Target, the mRNA interferase from Enterococcus: MVRQGDILFIDLNPTKGNEMAKKRPCVVVSNDYYNKSFNTVLVMPISSSKKYLEEKFVRSNAFQTVTETQKSKVQGTILCQHIRSVDLLHRSNLEVVDTVTAEMKERLSEITKYFF

Starting nanobody, numbered sequentially along the chain: QVQLQESGGGLVQAGGSLRLSCAASERSLSDYVVGWFRQGPGKEREFAAAIFPDGVVFYYADSVKGRFTISRDNDKNTVYLQMNSLKPDDTAVYYCAAGRDIEFSRATKPESYSYWGQGTQVTVSS

The predicted pose of the binder on its target:
């Protein structure tokens, strides 16, 4: 069962415009009750682009640098503004590759307040 | 077809560092999982490290975790293995390999990879 904070490869295609595309690692940000109750989950993609290490991105809550995960298999920047509803069954193989720390999970939950 | 060429091997004293390179020709590695495998004297080939296409997901064997760092440079179509704190037991021929659509749990298995380099020798003296 996929839980809040889990990281999976998700096929984001098809997309248009400035939407993030391709199969890429994403973190599940919807909580466990939501994930159990519905056929879609909310995810945020992760990027390794070095531009997100620049100060203007590091200072923004929309860009969360990941240097530590529970299994130490993921590094990059969570692009919180690219939050998206996806059907995990049809867009992934449901294989969890890592999980964010408890601290990051709480931080991502707080960040969603800025969208609403 | 992907043609892979390793470089950067050599002789180094224990505690030293080497950086291996795996350069591809004819096709971009940007959609490929790239792995490093090694085979020491009298030993079976073993997994060392892998990097997934996005550069976000990594996989390290326990024996190298914390000492080796895998990375990629898309502009140079090259994957690197930075090897620090080398030990005599790291002595091996190092092979890079590439494959598409490799499931995370299968990235440690040589049979998951379609293309292989010819190998580069790393020798760590005490």
């Amino acid at each position: 069962m996929v839980r809040q904070g889990d990281i999976l490869f998700i096929d984001l295609n098809p997309t248009k415009g400035n939407e993030m595309a391709k199969k890429r690692p994403c973190v599940v940000v919807s909580n466990d009750y939501y994930n159990k109750s519905f056929n879609t989950v909310l995810v945020m993609p992760i990027s390794s682009s070095k531009k997100y290490l620049e100060e203007k991105f590091v200072r923004s809550n929309a860009f969360q640098t990941v240097t530590e995960t529970q299994k130490s298999k993921v590094q990059g920047t969570i692009l919180c503004q690219h939050i998206r509803s996806v059907d995990l069954l049809h867009r992934s193989n449901l294989e969890v590759v890592d999980t964010v720390t408890a601290e990051m999970k709480e931080r991502l939950s707080e960040i969603t307040k800025y969208f609403f | 077809q992907v043609q892979l060429q390793e470089s950067g091997g050599g002789l180094v004293q224990a505690g030293g560092s080497l950086r291996l390179s795996c350069a591809a020709s004819e096709r971009s590695l940007s959609d490929y999982v790239v792995g490093w495998f090694r085979q020491g004297p009298g030993k079976e080939r073993e997994f060392a490290a892998a990097i997934f296409p996005d550069g976000v997901v990594f996989y390290y064997a326990d024996s190298v975790k914390g000492r080796f760092t895998i990375s990629r440079d898309n502009d140079k179509n090259t994957v690197y293995l930075q090897m620090n704190s080398l030990k005599p037991d790291d002595t091996a021929v190092y092979y890079c390999a590439a494959g598409r659509d490799i499931e995370f749990s299968r990235a440690t298995k040589p049979e998951s990879y379609s293309y292989w380099g010819q190998g580069t020798q790393v020798t760590v003296s005490s």

All structures and binding outcomes here were predicted by computer, and none was measured.

## Round 1

D to N at position 54 and V to S at 56 (CDR2), with E to D at 103 (CDR3), were predicted to be very harmful. The binder's D54 had touched target P25 and made a backbone hydrogen bond to S48. Its V56 had nestled against target P25, I46, S47 and S48, pairing backbones with Q75. The variant had no reliable pose, perhaps because serine offered too little nonpolar surface.

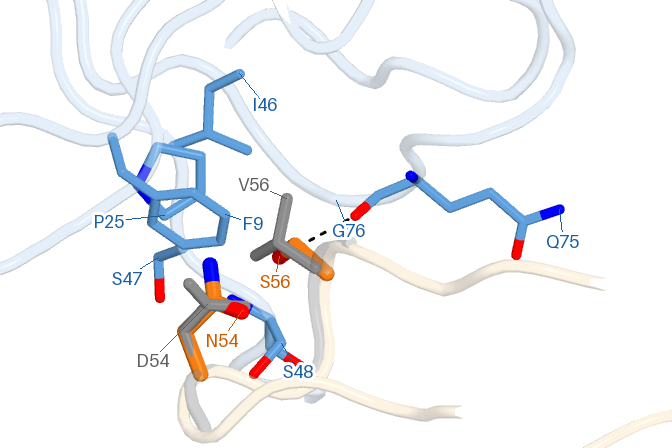
V56S and D54N near target P25, I46 and S48, with old side chains gray, new ones orange and target residues blue. Each close-up shows one of several predicted models, with close polar atoms joined by dashes; a bond that most other predictions lack is treated as absent in the text.

## Round 2

G to N at position 55 and V to L at 57, both in CDR2, proved very harmful in the prediction. G55 had only grazed target S48 and Q75, while V57 had rested on target F9 and P25. No convincing complex emerged, and either larger side chain may have crowded the interface.

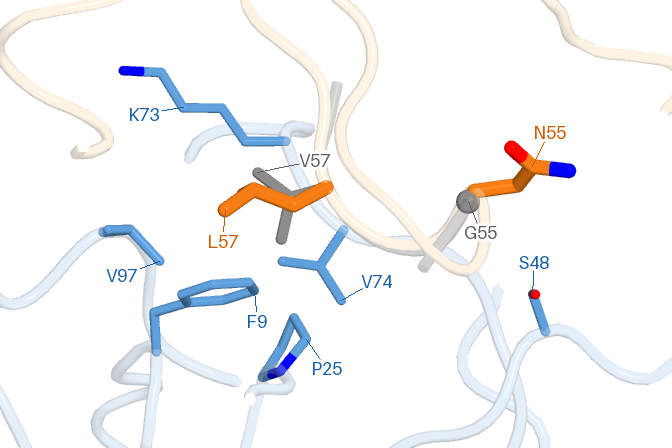
V57L and G55N near target F9, P25 and S48.

## Round 3

Three CDR2 substitutions, F to M at position 52, V to Y at 56 and V to H at 57, were predicted to do great harm. F52 had leaned on target F9, and both valines on target P25. Rings plausibly fitted poorly in the valines' places, though the pose was too uncertain to tell.

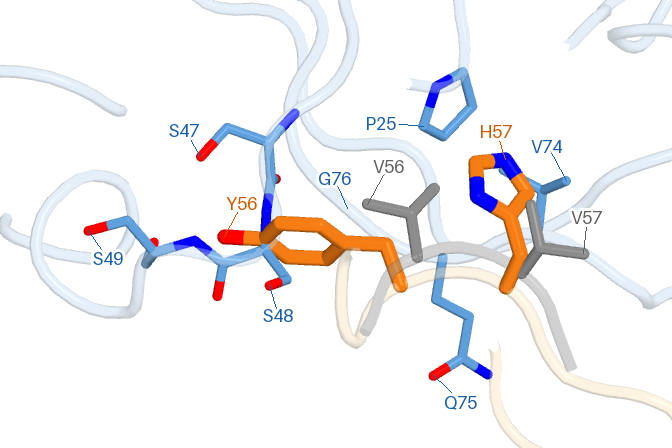
V56Y and V57H overlaid on the template's pose, near target P25, S47 and S48.

## Round 4

G to L at position 55, V to Y at 57 and F to W at 104 were modelled as very harmful. In CDR3, F104 had lain against target K73, E95 and V97, with a backbone hydrogen bond to E95. All three substitutions added bulk, a possible reason that no dependable pose remained.

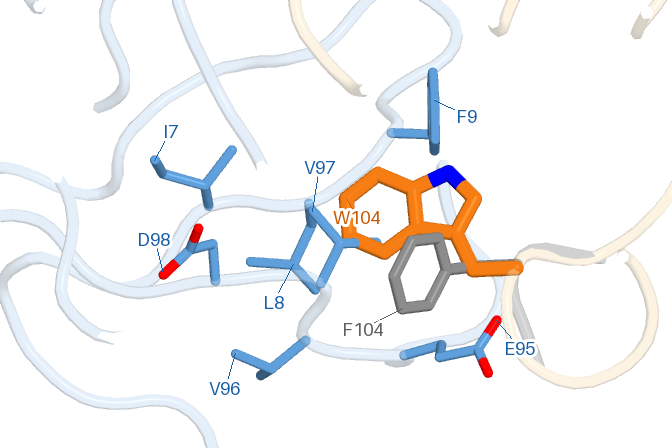
F104W overlaid on the template's pose, near target F9, E95 and V97.

## Round 5

The prediction was harmful for F to Y at position 104 with S to D at 114, both in CDR3. S114 had made no lasting target contact, so suspicion fell on the tyrosine hydroxyl near nonpolar target V97. The complex was too uncertain to confirm this.

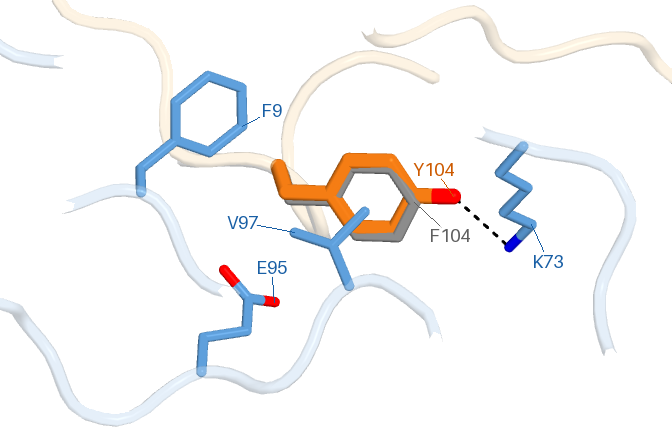
F104Y near target K73, E95 and V97.

## Round 6

D to N at position 54 with F to W at 58, both in CDR2, was predicted to be severely harmful. F58 had paired its backbone with that of target K73. A bigger ring might have disturbed this pairing, or the lost charge at 54 might have mattered, but no trustworthy pose was available to check.

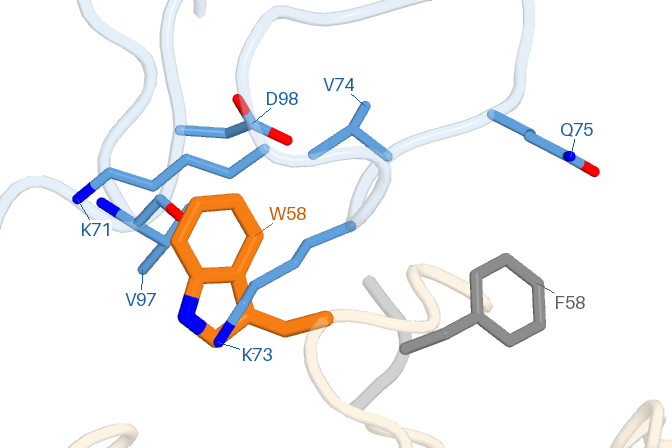
F58W overlaid on the template's pose, near target K73, V74 and Q75.

## Round 7

F to W at position 52, G to A at 55 and E to R at 103 were predicted to be helpful, and all entered the template. The contacts did not explain the gain: W52 still met target F9, A55 brushed target S48 and Q75, and R103 brushed target N93 and E95. Replacing an acid with a base near E95 may have improved the electrostatics.

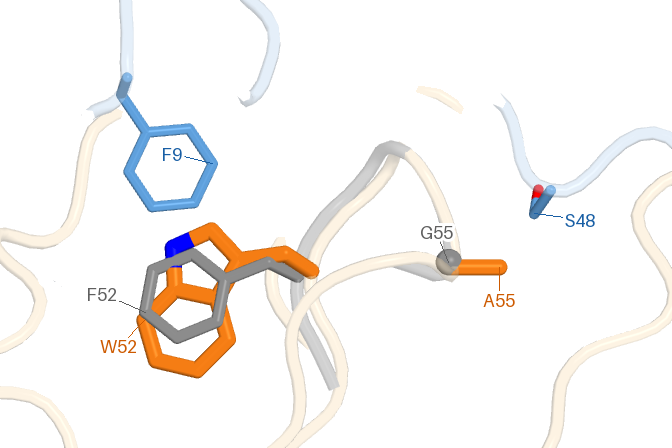
F52W and G55A near target F9 and S48.

## Round 8

W back to F at position 52, with Y to D at 59 in CDR2, came out as helpful in the model, and both were kept. Either ring at 52 sat against target F9. Y59 had simply rested on target K73, whereas D59 formed a salt bridge with it, the likelier source of the gain.

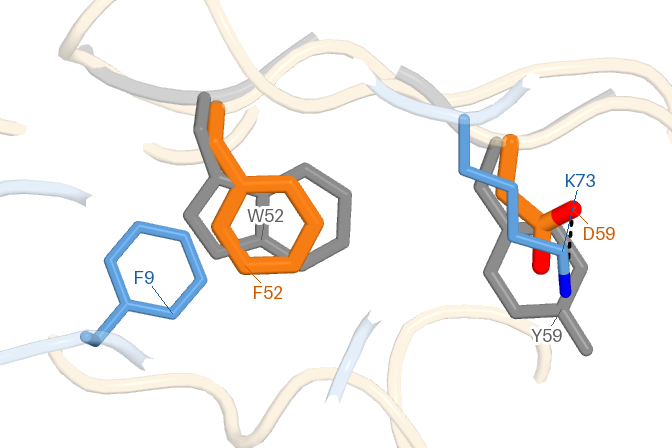
Y59D and W52F near target K73 and F9.

## Round 9

Great harm was predicted for V to T at position 57, F to L at 58 and F to W at 104. In the template, F58 also lay along target K73, V74 and Q75. The variant could not be placed reliably. Threonine resembles valine in shape, so its polarity may have been unwelcome beside target F9 and P25, but either other substitution could have been responsible.

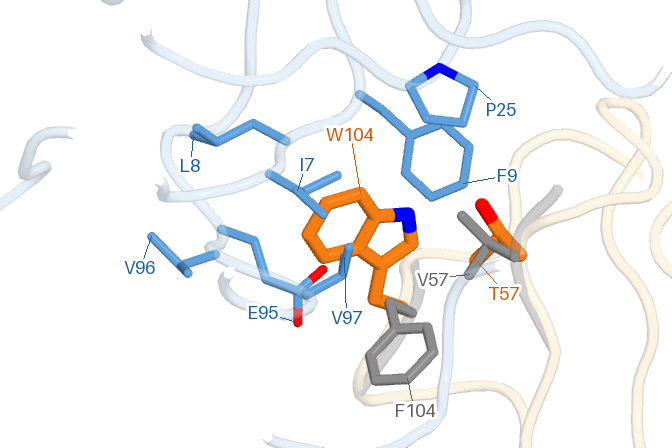
F104W and V57T overlaid on the template's pose, near target F9, P25 and V97.

## Round 10

F to H at position 52, A to Q at 55 and F to Y at 104 were computed to be very harmful. No credible pose was found. The more polar rings may have been poorer partners for target F9 and V97, and glutamine may have been too long beside target S48 and Q75.

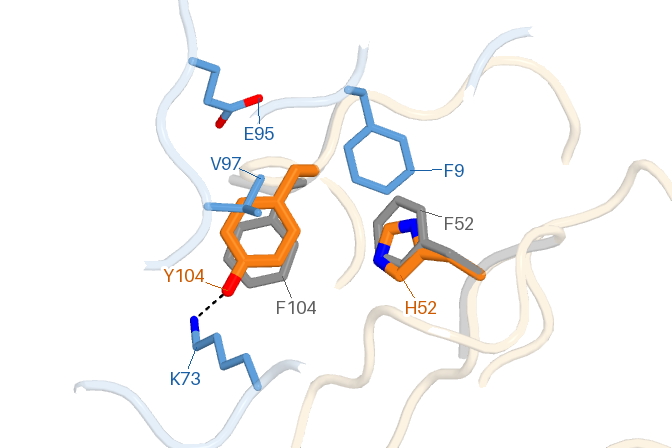
F104Y and F52H near target F9, E95 and V97.

## Round 11

V to L at position 56 with D to V at 59 was predicted to be highly harmful. Valine at 59 could not keep the salt bridge to target K73, and leucine may have outgrown the niche by target P25 and I46. With the pose unresolved, neither cause could be singled out.

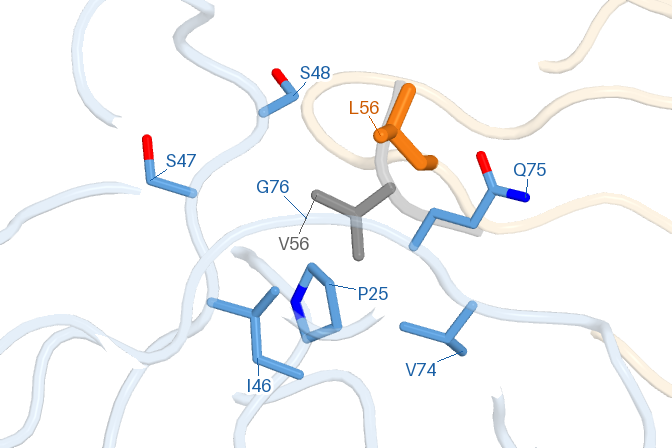
V56L near target P25, I46, S47 and S48.

## Round 12

The model rated R to Y at position 103 with F to L at 104 as harmful. Y103 made fuller contact with target N93 and E95 but lacked arginine's charge. L104 kept target V97 and the backbone hydrogen bond to E95, yet lost K73. Either loss could have outweighed the added packing.

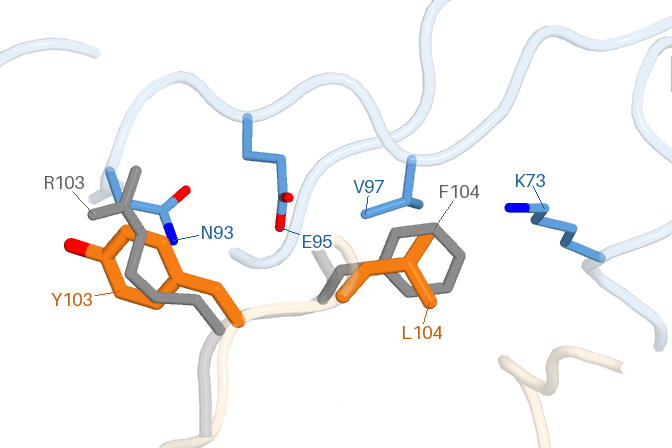
F104L and R103Y near target K73, N93, E95 and V97.

## Round 13

D to E at position 54 and F to I at 104 were predicted to be helpful, and both joined the template. E54 kept the contacts with target P25 and S48, lay against target R24, and formed salt bridges with K22 and R24, probably thanks to its extra methylene. I104 retained target K73, V97 and the backbone hydrogen bond while also pressing on E95. R103 settled against target N93 and E95 too, so both loops may have contributed.

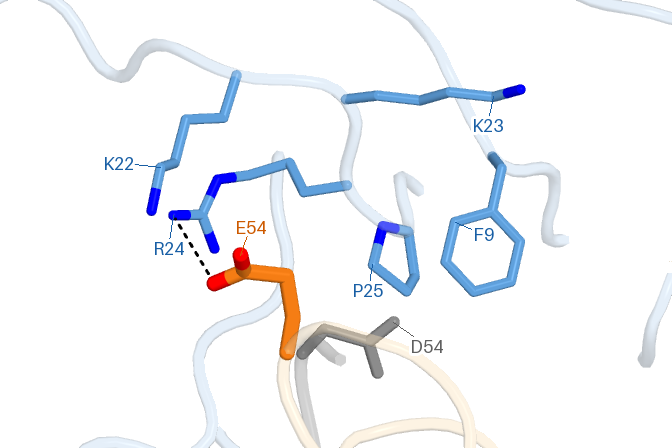
D54E near target K22, R24 and P25.

## Round 14

Reverting E to D at position 54 and R to E at 103 was harmful by prediction. D54 touched target F9 and P25 and kept the bond to S48, but lost both salt bridges. E103 put a negative charge close to target E95. Both substitutions plausibly worsened the charge match.

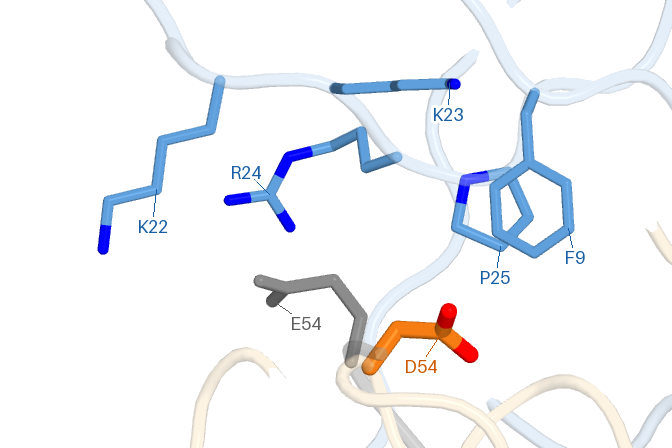
E54D near target K22, R24 and P25.

## Round 15

R to Y at position 103 with I to F at 104 was predicted to be very harmful. Y103 still covered target N93 and E95, though without a positive charge. F104 kept its other contacts but lacked isoleucine's packing against E95, and binder K65 came close to the like-charged target K73. These modest shifts only partly explained so large a drop.

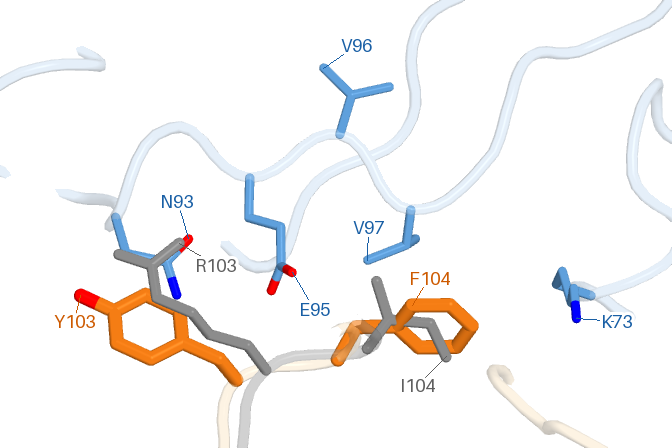
I104F and R103Y near target N93, E95 and V97.

## Round 16

For F to L at position 58 with S to D at 105 in CDR3, the predicted harm was large. L58 preserved the backbone pairing with target K73 and touched target Q75, to which binder A55 gained a backbone hydrogen bond. However, D105 traded serine's two hydrogen bonds to target E95 for a like charge beside it, and binder R103 lost target N93. The aspartate seemed the likelier cause.

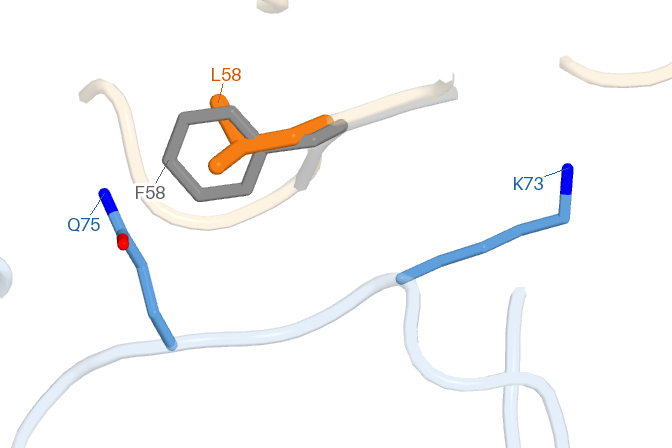
F58L near target K73 and Q75.

## Round 17

E to Y at position 54 and F to I at 58 were predicted to be very harmful. Tyrosine could not form the salt bridges to target K22 and R24, and isoleucine may have unsettled the backbone pairing with target K73. The model gave no firm pose.

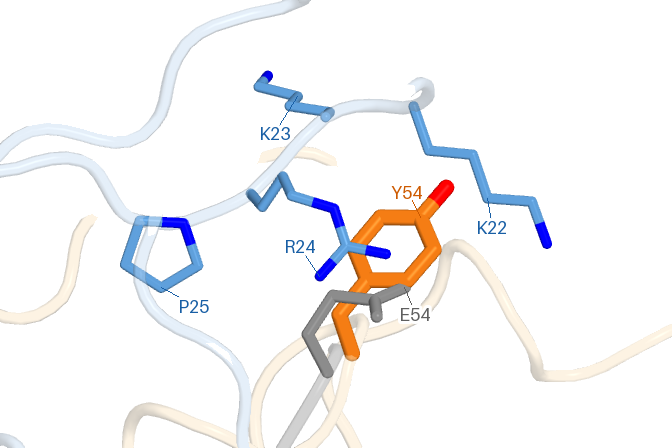
E54Y near target K22, R24 and P25.

## What the predictions favor

The best design came from round 13 and was predicted to be far better than the start, with a confidently modelled interface. It carried D to E at position 54, G to A at 55, Y to D at 59, E to R at 103 and F to I at 104.

Final sequence: QVQLQESGGGLVQAGGSLRLSCAASERSLSDYVVGWFRQGPGKEREFAAAIFPEAVVFDYADSVKGRFTISRDNDKNTVYLQMNSLKPDDTAVYYCAAGRDIRISRATKPESYSYWGQGTQVTVSS

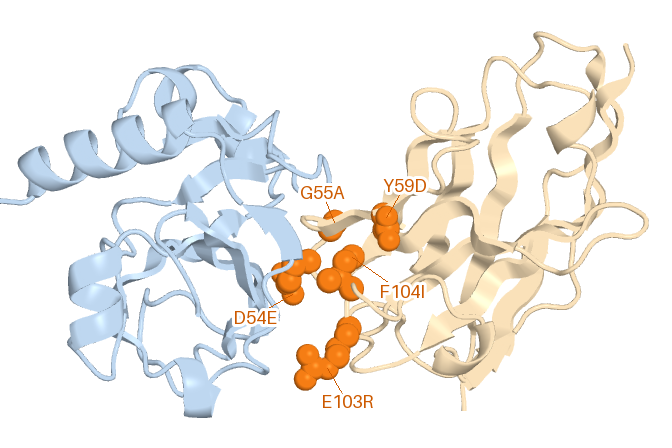
The final complex, with the target pale blue, the binder pale orange and side chains that differ from the start as orange spheres.

Because substitutions always came in groups, each preference is an inference. In CDR2, the predictions favor a large aromatic at 52 against target F9, a small residue at 55, and valines at 56 and 57 around target P25. Backbone pairing from V56 and F58 to target Q75 and K73 should be preserved. In CDR3, they favor isoleucine at 104 against target K73, E95 and V97, and serine at 105 to hydrogen-bond with E95.

Around this core, the predictions favor complementary charges: binder E54 for target K22 and R24, D59 for target K73, D101 for target K23, and R103 near target E95. They argue against acids at 103 or 105, loss of the acid at 54, larger or more polar replacements for the two valines, and tryptophan or tyrosine at 104.